Client: The target is a DUF4145 domain-containing protein from Nitrobacteraceae.

Target sequence: MPDSDAPLEGKYELQFKKHFEEIDELALTVLKSHLIMESAIDNIIRLVFFHPNLVLDARVSFFMKVQMVRAYALHENEMTIWKLILAISELRNEIAHSLEGAKRETRVASLRKLYLSEAPDLADRHKDYPDHLIVVFASSLCTGFLGEMEQDLTFLRKHIDSIAVRSVPKNKDGTPKKKK

Starting minibinder: MTKKEYIEKYAEAYLKSKKGKVIKEVHPNFLEYLEEELDIVKDFSDEIKDEVLELGKKGAQYSSFYEILEKL

In silico complex, binder last:
């Protein structure tokens, strides 16, 4: 009896573990890819909003968070990379909800098509790789984009913060807080 | 360190990075993250690992916020 199951106290935790025990390479790859993308998206939200917890604690969906970050994009708002980011997330949702896999195959095919159209210079070399490698490649493209955006915004935010230190916070009635 | 010195240090280092390298490597944690989380990554050939890194660099080229940073 494997004791890697330190006593699972929650029904949800056991159910999650059963779903991913004996999981194929694709399912685990998709789950992990989504997690790192969501971390990057959350970090960008923390950088662009002065009060990010008003968004993050509101339990907005991953889709809505991606839309917020996309809306903040300087020139990238129309790029298909956003569709690829969402396609990885939709595949993760399909894997989590479907035991039969029929819609999984459709989602994987859509993801592959999007990825190959996004990297046409690599399409001939990559078209025959197995599904889990396509997800890894698509995820690397997406996280490279999001990671660079996060880093650029980190530098921009530090500049903004240095300017904002000279401003005076306001009370609820609009008067300066620092005055007695 | 003064605020002026802080800003100049970080803006100058960033601009040198961008002008000296068009492409930042994949966030150094993505391949490392996968290696920690997926056993199959340890079996990836050097060719596949290079493709993963190349794709991260390609994705990084999509971001254009550095154009604002260059003007700071």
């Amino acid at each position: 009896m494997p004791d890697s199951d330190a006593p699972l106290e929650g029904k949800y935790e056991l159910q999650f573990k059963k779903h991913f025990e004996e999981i194929d390479e694709l399912a685990l790859t998709v789950l992990k890819s989504h997690l790192i993308m969501e971390s990057a998206i959350d970090n960008i939200i923390r950088l662009v909003f002065f009060h990010p917890n008003l968004v993050l604690d509101a339990r907005v969906s991953f889709f809505m968070k991606v839309q917020m970050v996309r809306a903040y994009a300087l020139h990238e708002n129309e790029m298909t990379i956003w569709k690829l980011i969402l396609a990885i997330s939709e595949l993760r949702n399909e894997i989590a909800h479907s035991l039969e896999g029929a819609k999984r195959e459709t989602r994987v095919a859509s993801l592959r098509k999007l990825y190959l159209s996004e990297a046409p210079d690599l399409a001939d070399r990559h078209k025959d790789y197995p599904d889990h490698l396509i997800v890894v490649f698509a995820s690397s493209l997406c996280t490279g984009f999001l990671g660079e955006m996060e880093q650029d915004l980190t530098f921009l935010r530090k500049h903004i913060d240095s300017i904002a230190v000279r401003s005076v916070p306001k009370n609820k009635d609009g008067t300066p807080k620092k005055k007695k | 360190m003064t605020k002026k010195e802080y800003i100049e240090k970080y803006a100058e280092a960033y601009l040198k990075s961008k002008k000296g390298k068009v492409i930042k490597e994949v966030h150094p944690n993505f391949l490392e993250y996968l290696e920690e989380e997926l056993d199959i990554v340890k079996d990836f050939s050097d060719e596949i690992k290079d493709e993963v890194l190349e794709l991260g660099k390609k994705g990084a080229q999509y971001s254009s916020f550095y154009e604002i940073l260059e003007k700071l």

Consultant: All structures and binding effects here are computed predictions, not measurements.

Client: What happens with phenylalanine in place of the binder's Ile68, which rests against the target's Leu74?

Consultant: Computed binding goes down. The ring still meets Leu74, but the binder shifts and its Ser64 loses hydrogen bonds to the target's Glu76. The extra bulk probably fits only by displacing the binder.

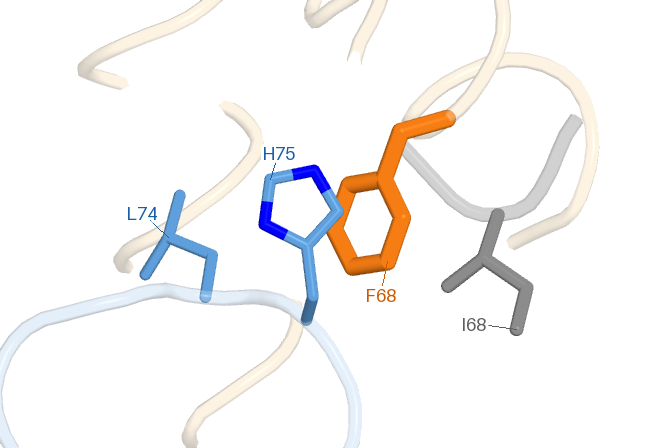
Phenylalanine in place of Ile68 near the target's Leu74 and His75, with the old side chain gray, the new one orange and target residues blue. Throughout, dashed lines are the polar contacts of just the one model drawn; the text goes by what most predictions agree on, which may be fewer bonds.

Client: And leucine in place of Phe44, a loop residue touching the target's Leu133 and Val136?

Consultant: Computed binding goes up, making this variant the incumbent. Leucine keeps only the Leu133 contact. A smaller hydrophobic side chain may settle more easily here, though the contacts don't explain the gain.

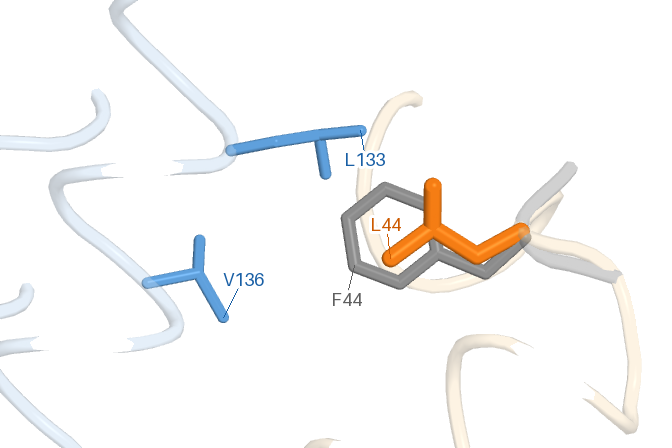
Leucine in place of Phe44, beside the target's Leu133 and Val136.

Client: What about threonine in place of Val26, in a loop with no consistent target contact?

Consultant: Computed binding holds about level, so valine stays. Threonine only grazes the target's Gln151, probably too lightly to matter.

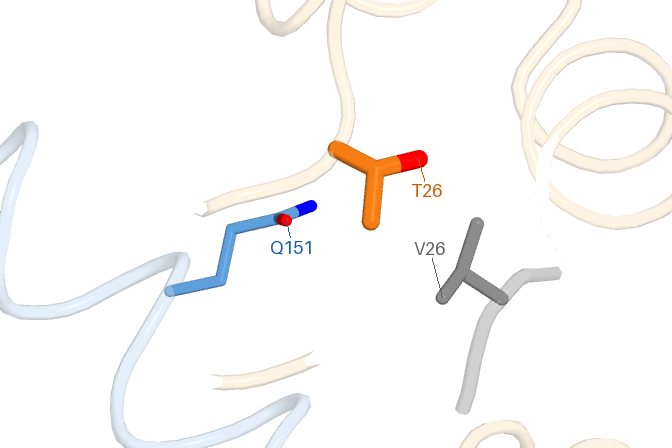
Threonine in place of Val26, near the target's Gln151.

Client: Tyr14, in helix 1, has no stable target contact in the incumbent either. How does glutamate in place of it fare?

Consultant: Down goes computed binding. Glutamate lies against the target's Phe155, and an aromatic ring may be a poor neighbor for its negative charge.

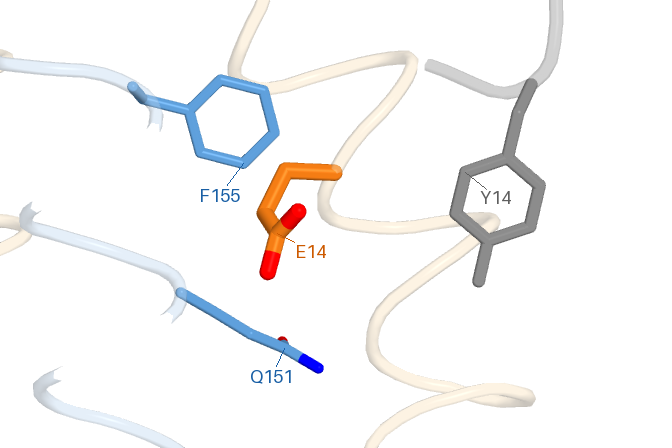
Glutamate in place of Tyr14, near the target's Gln151 and Phe155.

Client: In helix 3, the backbone of Gly56 hydrogen-bonds to the target's Ser140. What does serine in place of Gly56 do?

Consultant: Computed binding goes down sharply. The backbone bond survives, so the contacts offer no explanation. Possibly the hydroxyl is buried without a good partner.

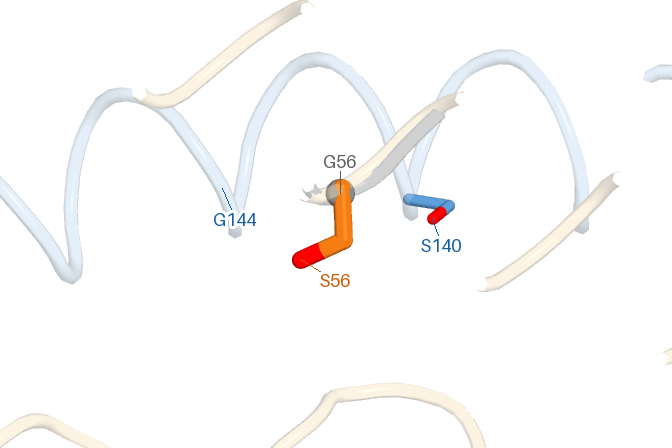
Serine in place of Gly56, by the target's Ser140 and Gly144.

Client: And glutamine in place of Leu72, the terminal residue, which leans on the target's His159?

Consultant: That mutation sends computed binding down. Glutamine finds no lasting contact, and the binder's Phe65 and Leu69 lose the target's Ala73 and Leu156, respectively. Looser packing nearby may be the cost.

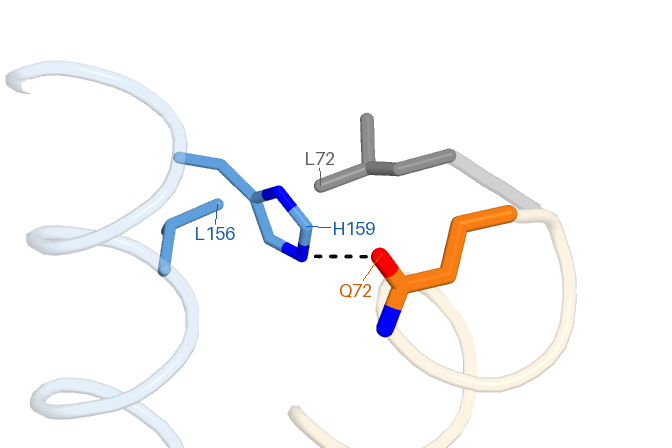
Glutamine in place of Leu72, near the target's Leu156 and His159.

Client: What about valine in place of Gly56, the residue whose backbone bonds to the target's Ser140?

Consultant: Computed binding goes up, and this becomes the incumbent. Valine packs against Ser140, replacing backbone hydrogen bonds from binder positions 52 and 56, while the binder's Glu37 gains a bond to the target's Ser139. Given the serine result, the site seems to have room for a side chain but to prefer a nonpolar one.

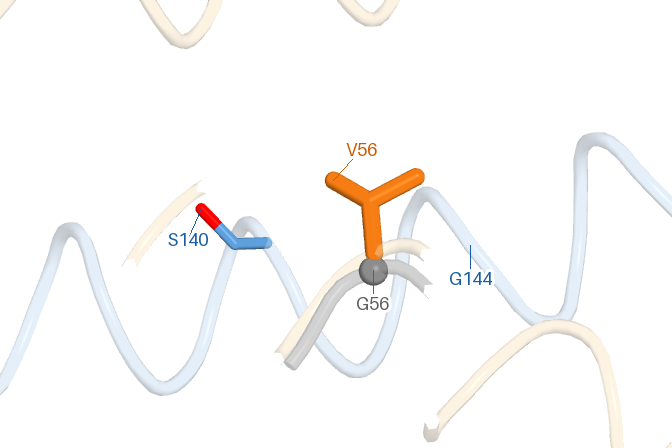
Valine in place of Gly56, by the target's Ser140 and Gly144.

Client: And valine in place of Ala60, which touches the target's Glu148 from the same helix?

Consultant: Here computed binding goes down. Valine reaches the target's Gly144 as well as Glu148, but the binder's Ser63 loses its hydrogen bond to the target's Asp152. The branched side chain may nudge its neighbors out of position.

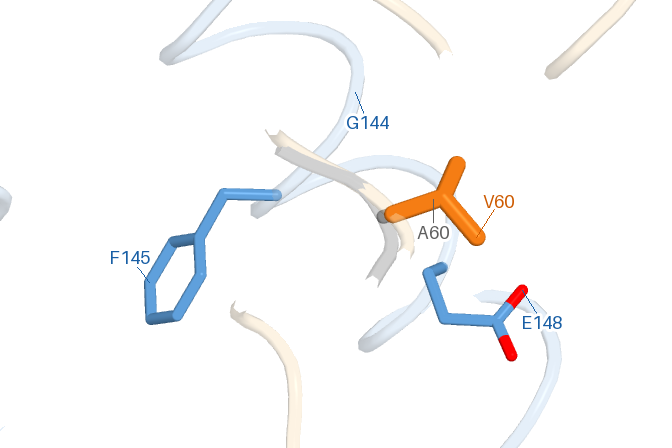
Valine in place of Ala60, near the target's Gly144, Phe145 and Glu148.

Client: Phe30, in helix 2, now lies against the target's Gly147 and Glu148. How does glutamine in place of Phe30 do?

Consultant: We have a new incumbent, as computed binding goes up. Glutamine stays against Gly147 and hydrogen-bonds to the target's Gln151. This rather polar patch likely suits an amide better than a hydrophobic ring.

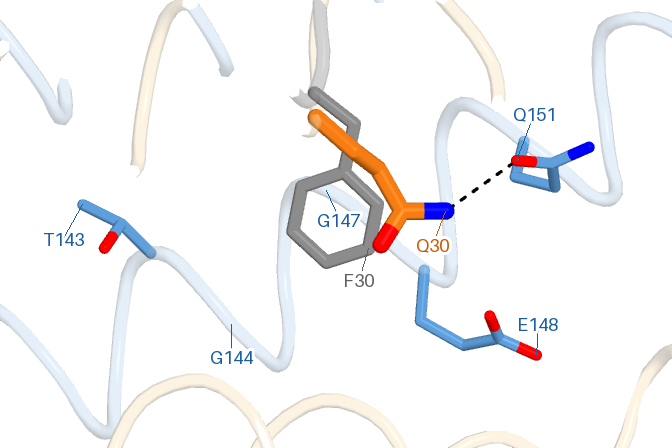
Glutamine in place of Phe30, near the target's Gly147, Glu148 and Gln151.

Client: What about lysine in place of Tyr33? The tyrosine contacts the target's Ile36, Ala40 and Gly147, and hydrogen-bonds to Asn43 and Glu150.

Consultant: Computed binding goes down a long way. Lysine keeps Ile36 and Ala40 and forms a salt bridge with Glu150, but loses Gly147 and Asn43. A flexible charged chain apparently cannot replace a ring that both fills space and positions a hydroxyl.

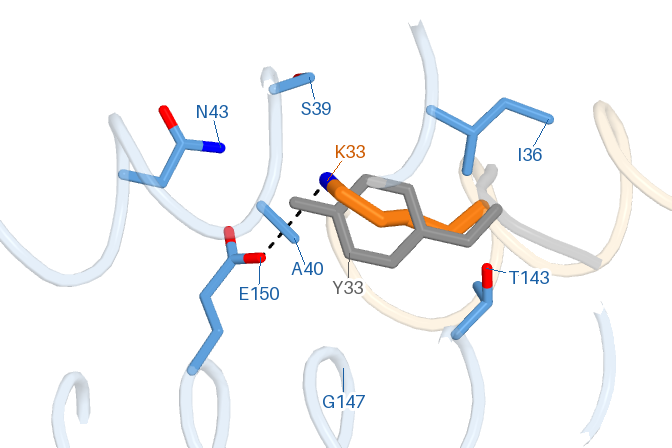
Lysine in place of Tyr33, among the target's Ile36, Ala40, Asn43, Gly147 and Glu150.

Client: And alanine in place of Glu25, a loop residue whose backbone hydrogen-bonds to the target's Gln151?

Consultant: Computed binding barely moves, and glutamate stays. Alanine makes the same backbone bond, which suggests the side chain contributes little.

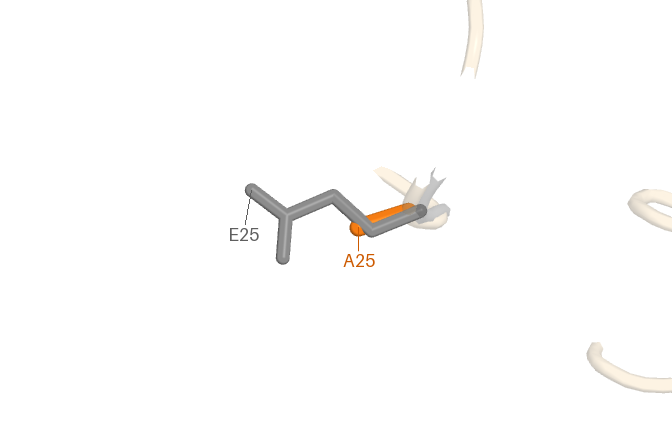
Alanine in place of Glu25, with no target residue close enough to draw.

Client: Glu37, in helix 2, touches the target's Ile36 and Ser140 and hydrogen-bonds to Ser139 and Thr143. What of isoleucine in place of Glu37?

Consultant: There is no real change in computed binding, so the incumbent stands. Isoleucine gives up the hydrogen bonds and sits against Ser140 and Thr143. Nonpolar packing may roughly compensate.

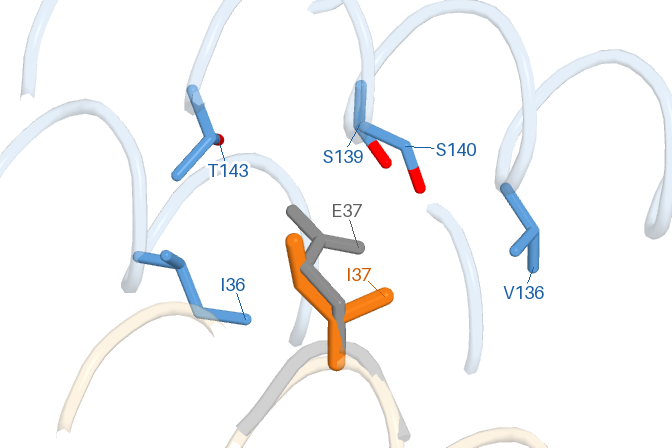
Isoleucine in place of Glu37, near the target's Ser139, Ser140 and Thr143.

Client: And threonine in place of the binder's Glu36, which touches the target's Ile36?

Consultant: Computed binding is about the same, and the mutation is dropped. Threonine also touches Ile36, so that contact seems to need neither length nor charge.

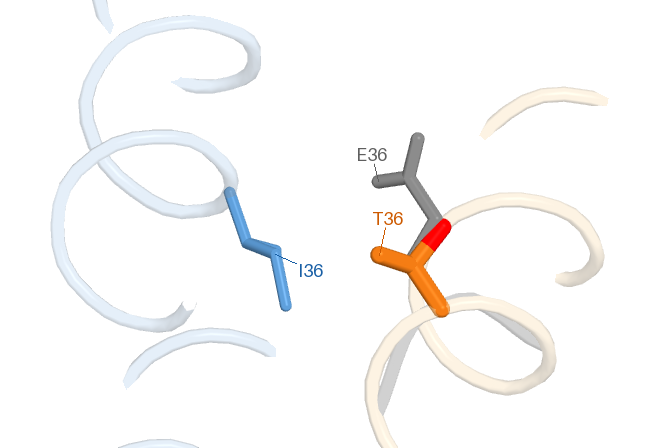
Threonine in place of Glu36, beside the target's Ile36.

Client: What about lysine in place of Leu72, the residue against the target's His159?

Consultant: Computed binding stays roughly level, and leucine remains. Like glutamine, lysine has no steady contact, so losing His159 probably doesn't explain glutamine's drop by itself. The contacts leave the difference unclear, and the incumbent has changed between the two.

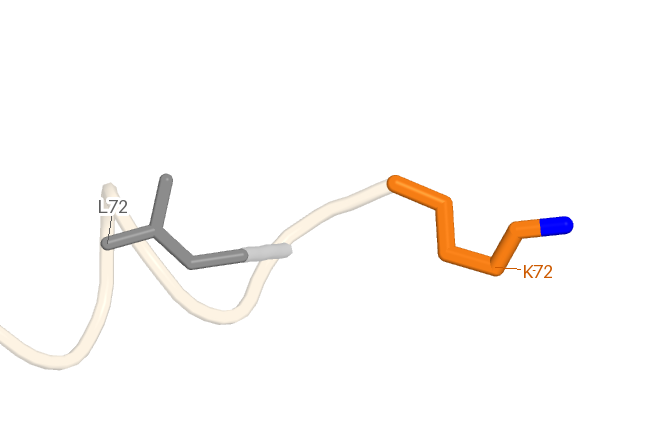
Lysine in place of Leu72, with no target residue close enough to draw.

Client: Glu51, in helix 3, salt-bridges to the target's Arg125, hydrogen-bonds to His126 and touches Phe137. What happens with alanine in place of Glu51?

Consultant: The mutation leaves computed binding essentially unchanged and isn't kept. Only the Phe137 contact survives. The polar bonds may be worth little because water competes for them.

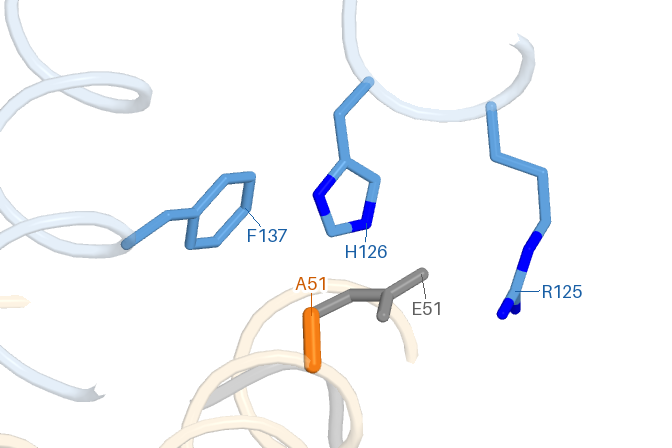
Alanine in place of Glu51, near the target's Arg125, His126 and Phe137.

Client: And asparagine in place of Lys58, which lies along the target's Ala119 and Leu141 and salt-bridges to Asp121?

Consultant: Computed binding goes down steeply. Asparagine holds none of those contacts, and more distant hydrogen bonds to the target's Ser139 and Thr154 disappear. It is probably too short, though this variant cannot separate lost packing from lost charge.

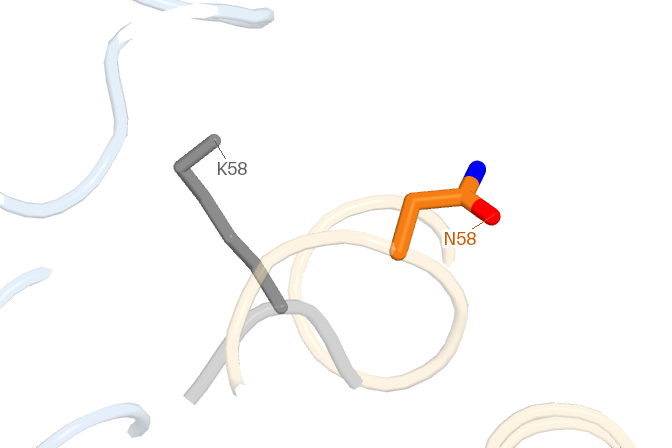
Asparagine in place of Lys58, with no target residue close enough to draw.

Client: Which design is best overall?

Consultant: The one with leucine in place of Phe44, valine in place of Gly56 and glutamine in place of Phe30. Its computed binding is far above the starting design's, and its interface is predicted with confidence.

Final sequence: MTKKEYIEKYAEAYLKSKKGKVIKEVHPNQLEYLEEELDIVKDLSDEIKDEVLELVKKGAQYSSFYEILEKL

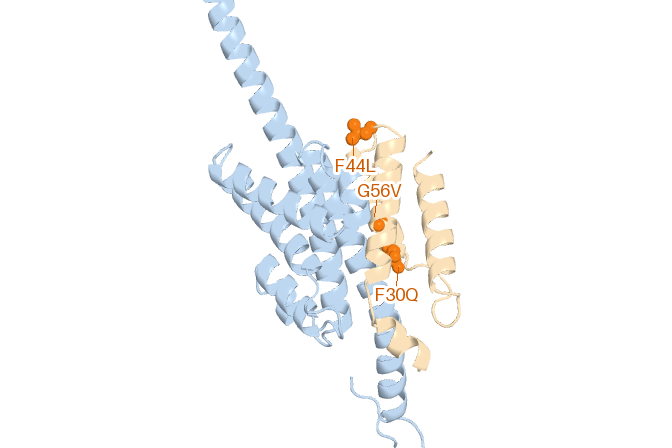
The final complex, with the target pale blue, the binder pale orange and the side chains that differ from the start as orange spheres.

Client: So what does this target want from a binder?

Consultant: The predictions favor keeping Tyr33, which combines packing with hydrogen bonds to the target's Asn43 and Glu150, and Lys58, whose long chain crosses the target's Leu141 to reach Asp121. They also favor nonpolar valine at binder position 56 against the target's Ser140, an amide at 30 facing its Gln151, and leucine over phenylalanine at 44.

The binder's Leu55, Tyr62 and Phe65 cover hydrophobic patches around the target's Phe137, Phe145 and Met149, respectively, though no variant tests them. Binder positions 25, 26, 36, 37 and 51 each tolerate the substitution tried, even where polar bonds are lost.

On the binder, the predictions argue against extra bulk at 60 and 68, glutamate at 14, glutamine at 72 and, most strongly, lysine at 33, serine at 56 and asparagine at 58.